Substitutions in a minibinder against a winged helix-turn-helix regulator

The target was a winged helix-turn-helix transcriptional regulator from Myxococcia, possibly one domain of the full protein.

Target sequence: MSQKLITAPPSNDQILQMATRLRVLGEPLRLRLVHQLLQGEFNVTALSVQLGTTQPNISKHLKVLQQNGIVTRRTHKSSAFYGIADRSVVTLCDTVRTGLGISA

Starting binder sequence: SEIERLRAEIRAVRARMRAALRRLYGPDFEYNEEAEEEFEEMEGSGEEIEEEAEEGEFSEEQREKLRLLAQLARLRRRLRRLKRRLARALQ

Modelled complex:
Amino acid sequence: MSQKLITAPPSNDQILQMATRLRVLGEPLRLRLVHQLLQGEFNVTALSVQLGTTQPNISKHLKVLQQNGIVTRRTHKSSAFYGIADRSVVTLCDTVRTGLGISA
Amino acid sequence: SEIERLRAEIRAVRARMRAALRRLYGPDFEYNEEAEEEFEEMEGSGEEIEEEAEEGEFSEEQREKLRLLAQLARLRRRLRRLKRRLARALQ
Repeated sequence: MSQKLITAPPSNDQILQMATRLRVLGEPLRLRLVHQLLQGEFNVTALSVQLGTTQPNISKHLKVLQQNGIVTRRTHKSSAFYGIADRSVVTLCDTVRTGLGISA
Repeated sequence: SEIERLRAEIRAVRARMRAALRRLYGPDFEYNEEAEEEFEEMEGSGEEIEEEAEEGEFSEEQREKLRLLAQLARLRRRLRRLKRRLARALQ
């Protein structure tokens, strides 16, 4: 019982949010999208060329990232451009890379 | 007949789309009804894609792919128009 007075574990809702973030980022194409969008803002067509897959496949995964607050969508001259909305994913990716012994 | 002509035009456009997709994604790319529906939902005009290819920072290989995607966008728009005309003619 003393745990509540000093520190508290995450709530059930907080645990679900954490699990969802990890699940969303646990997809190789979505990790590639995040890393590409750290370089700048791009539309679906550009990302499809840069990542070597179809526009519908890119669009599908961007929707998942947007619905989970990781990327944002902006309109510029009638085109929809995507960028990183939550830069905490940079820290998360760096932490995973360090833990796996992958060079930065 | 009009229906026959529209069906022939649709077949021709589908053949051109398949060729472009095979150049983009390899000779074994499967162009089927599902793929056609997914690509028909994509936004962007051929003109906009070509403008981006000229103005953006892309390699020459990437620009060639963007030009194919622009061609695909024009074919997609034509296919939508032909399908609407065919549906109307069949009423």

Every structure and binding outcome described here was computed, and none was measured in an experiment.

1. Let's begin with F29L. Binder residue F29, in a loop, only grazed target T54. The substitution was predicted to hurt binding badly. The mutant could not be placed reliably on the target, and the parent sequence was kept. So faint a contact does not explain the loss, though the aromatic ring may have supported the binder's own loop.

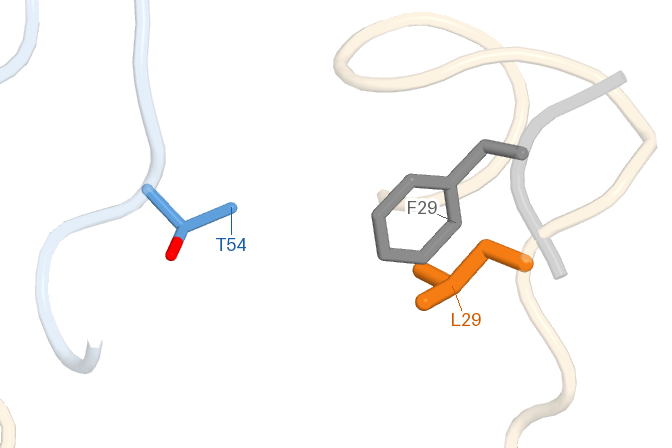
F29L near target T54, with the old side chain in gray, the new one in orange and target residues in blue. Only one of the repeated predictions is pictured each time, with dashes for its possible hydrogen bonds; a bond that most other predictions lack is treated as absent in the text.

2. Y25A/K65S shortened two binder side chains: Y25 in helix 1, which rested against target T53 and T54, and K65 in helix 4, which lay against target V49. In our computational screen, the pair was predicted to weaken binding sharply. No dependable binding mode emerged. Both substitutions removed packing surface, a plausible cause, but their effects could not be separated.

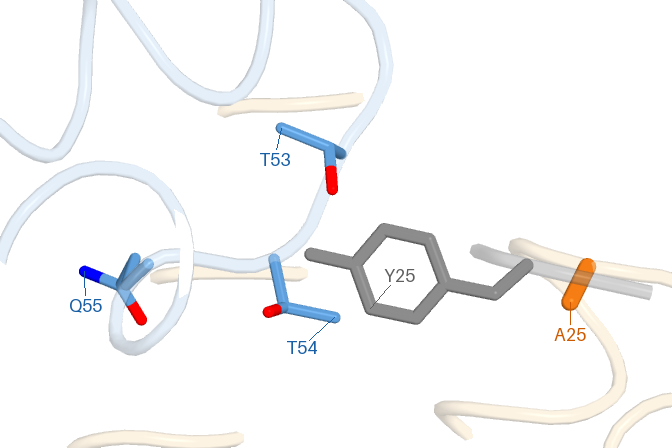
Y25A beside target T53, T54 and Q55, with the mutant overlaid on the parent's pose.

3. Y25A/I49F combined the same truncation with a larger residue at binder position 49 in helix 3, where isoleucine had touched target T45. This mutant was expected to bind far worse. Its position on the target was uncertain. Sharing Y25A with the previous mutant cast suspicion on the loss of the tyrosine, although the phenylalanine could also have crowded T45.

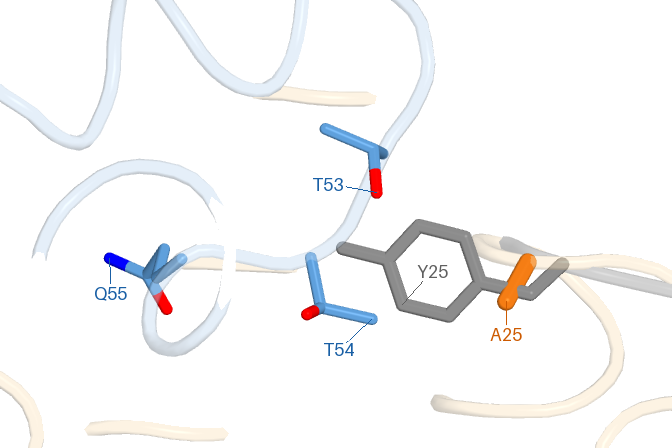
Y25A with target T53, T54 and Q55, superimposed on the parent's pose.

4. Consider Q62D, in binder helix 4, where glutamine lay against target V49. Predicted binding fell steeply. The model found no convincing arrangement for the complex. Aspartate is shorter, charged and less favorable in a helix, so it may have been a poor neighbor for a nonpolar valine.

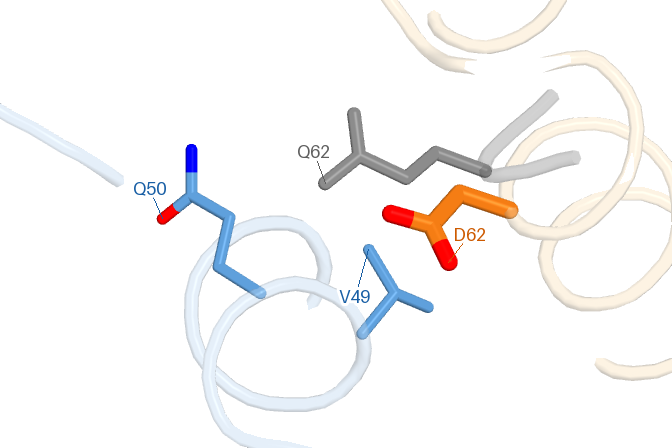
Q62D near target V49 and Q50.

5. K65L replaced the binder lysine that touched target V49 with a branched, nonpolar residue. Our screen predicted weaker binding. The mutant had no well-defined pose, so the starting design remained the parent sequence. Leucine might seem a natural partner for valine, but this position may prefer a long, flexible side chain with a polar tip.

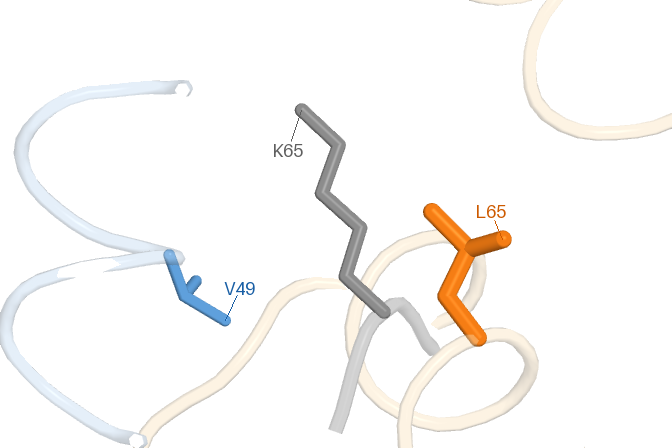
K65L beside target V49, with the mutant laid over the parent's pose.

6. E52M altered binder helix 3, where the glutamate formed a hydrogen bond with target N43. The mutant was expected to bind much better, and it became the parent sequence. M52 nestled against target N43, T45 and A46. Elsewhere, binder E48 gained a hydrogen bond to target S78, and binder F58 reached target V49 as binder Q62 eased away from it. A flexible, nonpolar chain covering the methyl groups of threonine and alanine was likely worth more than one polar link.

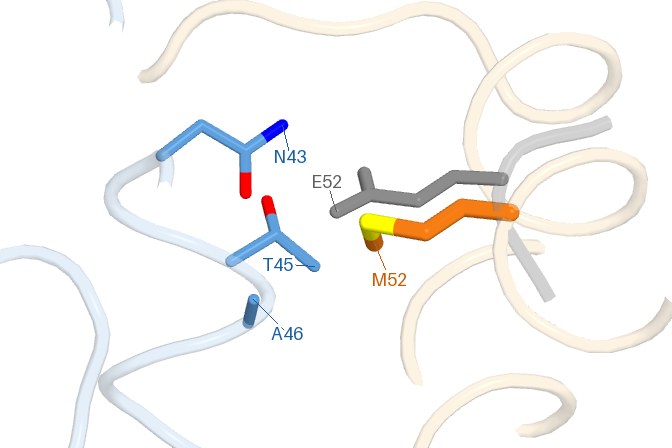
E52M with target N43, T45 and A46.

7. Next came Y25F/E38A. Binder Y25 touched target T53 and T54, while E38 in binder helix 2 leaned on target P56. The pair was predicted to hurt binding severely. No trustworthy pose was obtained. Phenylalanine kept the ring, so the missing tyrosine hydroxyl, the reduced cover over P56, or both could have been responsible.

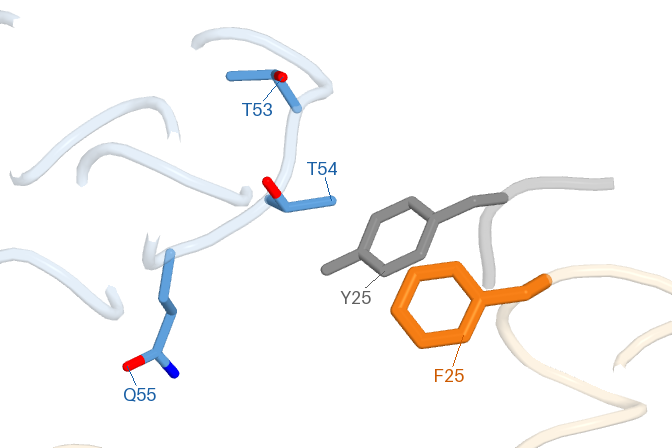
Y25F near target T53, T54 and Q55.

8. E43Q removed the charge from a binder loop residue that formed a salt bridge with target R73 in the parent sequence. In the computational screen, predicted binding weakened greatly. The mutant did not settle into a credible complex. Glutamine preserves size but cannot form an ion pair, which suggested that this particular parent leaned on the charge for its positioning.

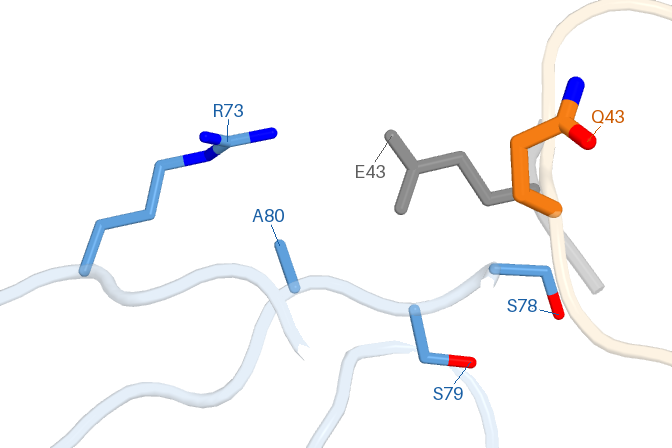
E43Q with target R73, S78, S79 and A80.

9. E38D/L66F shortened the binder glutamate on target P56 and enlarged the helix 4 leucine on target V49. The mutant was predicted to bind worse, and it was set aside. D38 still touched P56, and F66 spread across target T45, A46 and V49. Binder Q62 and K65 closed on V49, but binder F58 lost both A46 and V49. The new ring may have displaced an existing one, although E38D could also have contributed.

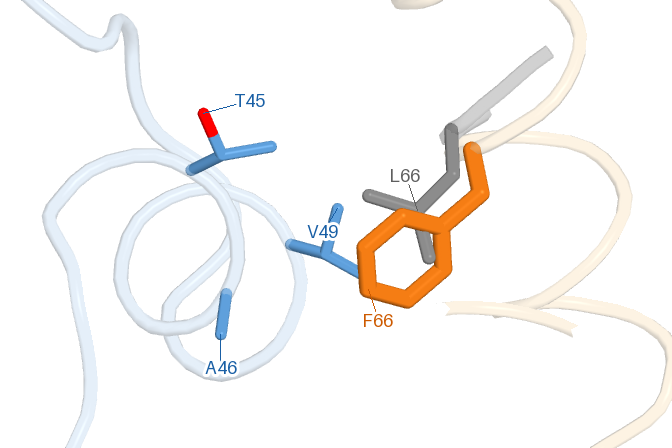
L66F beside target T45, A46 and V49.

10. Take E48Q/F58Q. E48 in binder helix 3 was hydrogen-bonded to target S78, and F58, in a binder loop, covered target A46 and V49. The substitutions hurt predicted binding. Q48 bonded to the backbone of target K77 instead, while Q58 made no lasting contact. Binder Q62 and K65 moved onto V49, apparently without compensating. Removing an aromatic ring from this nonpolar patch was the likelier cause, though it was not tested alone.

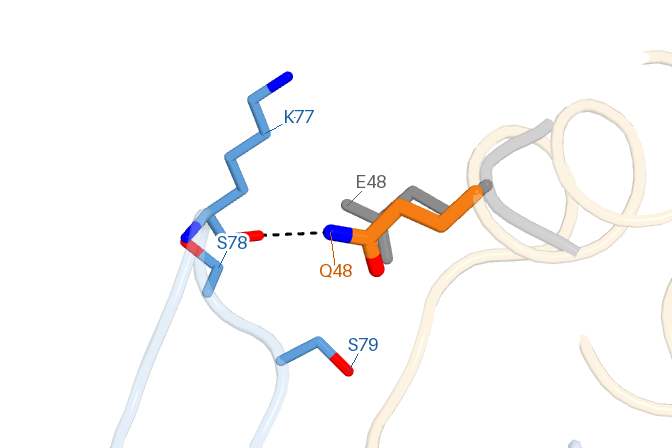
E48Q near target K77, S78 and S79.

11. F29H put a smaller, more polar ring at the binder loop position that brushed target T54. Our screen predicted a major loss of binding. The mutant's placement was unreliable. Since neither leucine nor histidine had substituted for it, the large nonpolar ring of F29 may have had a structural role that its target contact did not reveal.

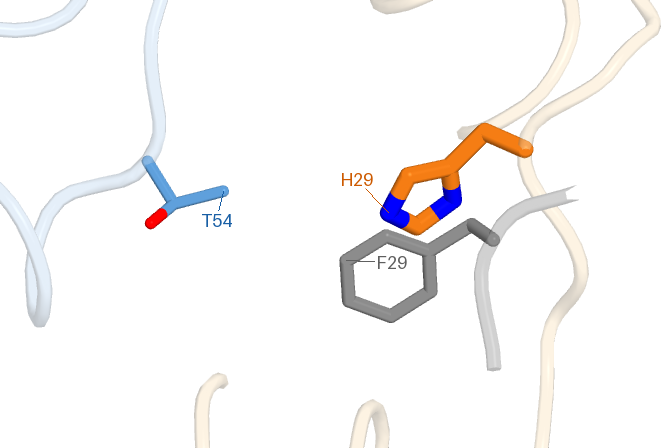
F29H near target T54.

12. K65Q changed the helix 4 lysine, which in this parent made only glancing contact with target V49. The mutant was expected to bind about equally well, so the parent sequence stayed. Q65 rested on V49. The positive charge appeared dispensable here, and glutamine's tolerance fitted a preference for flexible, polar residues, although leucine had been tested on a different parent.

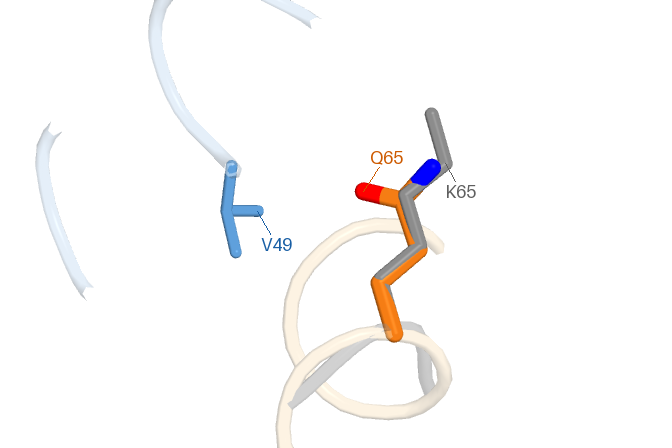
K65Q beside target V49.

13. Now for F39Y/L69I. F39 in binder helix 2 touched target T54 and P56, and L69 in helix 4 touched target Q55. The pair was predicted to damage binding heavily. Y39 retained only P56, and I69 contacted target T45 instead of Q55. Binder Q62 gained contact with target V49, but the salt bridge from binder E43 to target R73 disappeared. Isoleucine branches closer to the backbone than leucine and may have disturbed the fit, but this mutant could not isolate that effect.

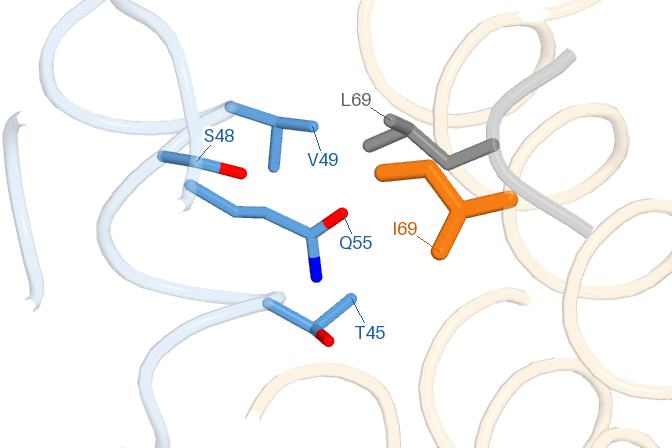
L69I among target T45, S48, V49 and Q55.

14. Y25H/Q62R replaced the binder tyrosine on target T53 and T54 and the binder glutamine that skimmed target V49 and Q50. In our computational screen, predicted binding dropped drastically. No pose could be assigned with confidence. Histidine offers less packing surface than tyrosine, and arginine adds bulk and charge near a valine, so either could have been at fault.

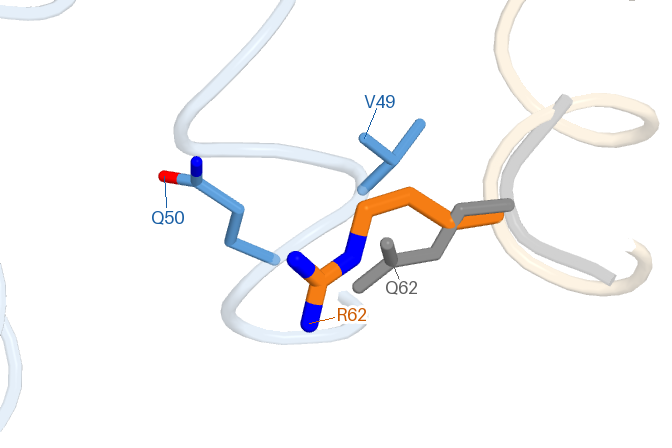
Q62R near target V49 and Q50, with the mutant aligned to the parent's pose.

15. A20L/G44E changed binder A20 in helix 1 and G44 in a loop, neither of which consistently touched the target. The mutant was predicted to bind better, and both substitutions entered the parent sequence. L20 stayed clear of the interface. E44 lay against target N43 and formed hydrogen bonds with the backbone of target V44 and T45, as well as the T45 side chain. Exposed backbone NH groups at the start of a helix suit a carboxylate, making E44 the likelier contributor, though L20 may have helped the binder's fold.

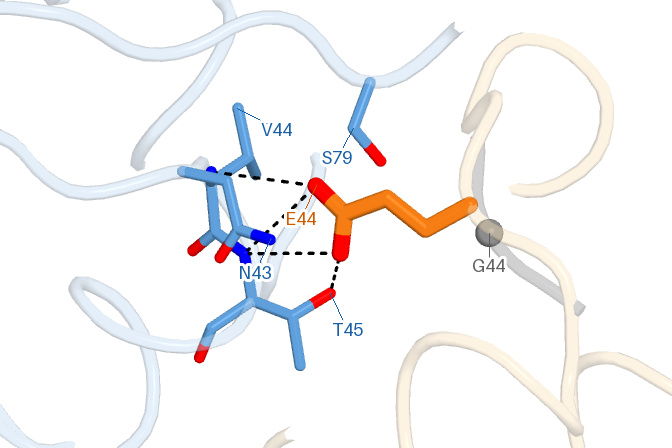
G44E with target N43, V44, T45 and S79.

16. Let's turn to F39Y/E48V. Binder F39 rested on target T54 and P56, and binder E48 was now hydrogen-bonded to target S79. The pair helped predicted binding and was carried forward. Y39 touched only P56, V48 had no persistent target contact, and binder M52 regained contact with target N43. These changes did not clearly explain the gain. They suggested that the E48 hydrogen bond was expendable, and that the penalty of F39Y/L69I arose from L69I or from its different background.

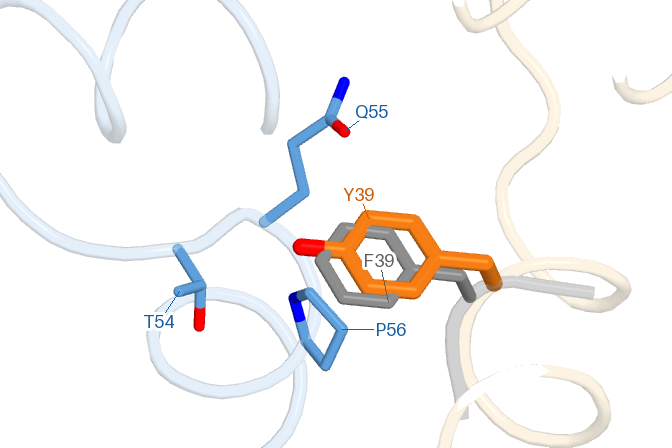
F39Y beside target T54, Q55 and P56.

17. M42S/I49Q made two nonpolar binder residues polar: loop residue M42, on target Q55 and P56, and I49, on target T45. Our screen predicted much weaker binding. S42 lost steady contact, Q49 scarcely reached target N43, and the binder shifted. Binder F29 met target T54, and binder Y39 met target V44 and Q55. However, binder E38 left P56, and binder E44 lost its packing on N43 and its hydrogen bond to T45. One or both of the original side chains probably held the binder in register.

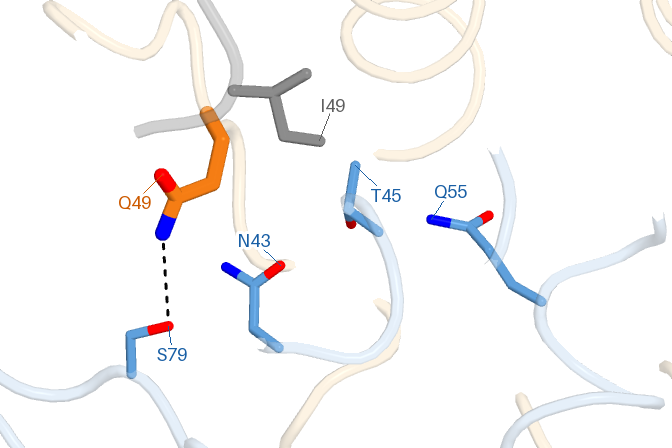
I49Q near target N43, T45, Q55 and S79.

18. E43Q was tested on the updated parent sequence, where binder E43 still formed a salt bridge with target R73. The mutant was expected to bind about as well, and the parent was retained. Q43 had no stable target contact, while binder E44 added hydrogen bonds to target N43 and the T45 backbone. This neighboring glutamate may have compensated, which would explain why the same substitution had been so costly when position 44 was glycine.

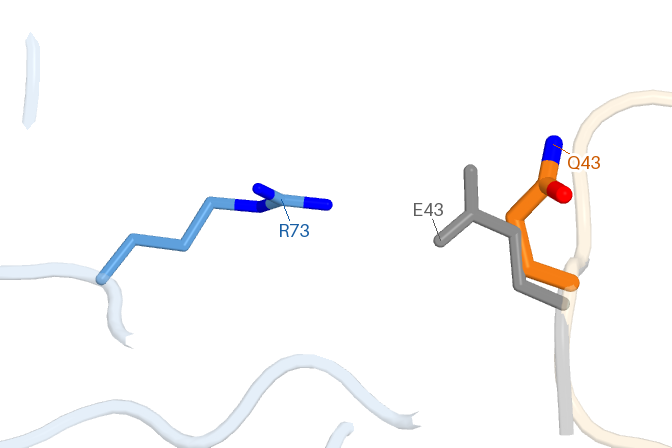
E43Q near target R73.

The best design overall was mutant 16, which carried A20L/F39Y/G44E/E48V/E52M. It was predicted to bind far better than the starting design, with a confidently modelled interface.

Final binder sequence: SEIERLRAEIRAVRARMRALLRRLYGPDFEYNEEAEEEYEEMEESGEVIEEMAEEGEFSEEQREKLRLLAQLARLRRRLRRLKRRLARALQ

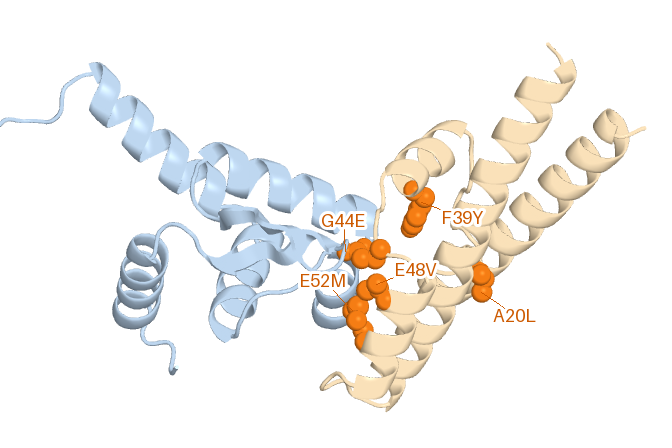
The final complex, with the target in pale blue, the binder in pale orange and side chains that differ from the start as orange spheres.

For this target, the predictions favored nonpolar cover over T45, A46 and V49, supplied by binder I49, M52, F58 and L66, with Q62 alongside. Methionine at binder position 52 was the clearest single gain. They also favored a glutamate at binder position 44 to engage the helix beginning at target V44. The salt bridge from binder E43 to target R73 seemed to matter less in the later background containing that glutamate.

Around target T54, Q55 and P56, the favored binder residues were Y25, E38, an aromatic at 39 and M42. Every mutant that altered Y25 fared much worse in the predictions, though each carried a second substitution. F29 was worth keeping despite its minimal contact, whereas position 48 needed no hydrogen bond and position 65 accepted glutamine.

The predictions argued against aspartate at binder position 62 and leucine at 65. Less directly, because the evidence came from paired substitutions, they discouraged polar replacements at 42, 49 and 58, a bulky ring at 66 and isoleucine at 69.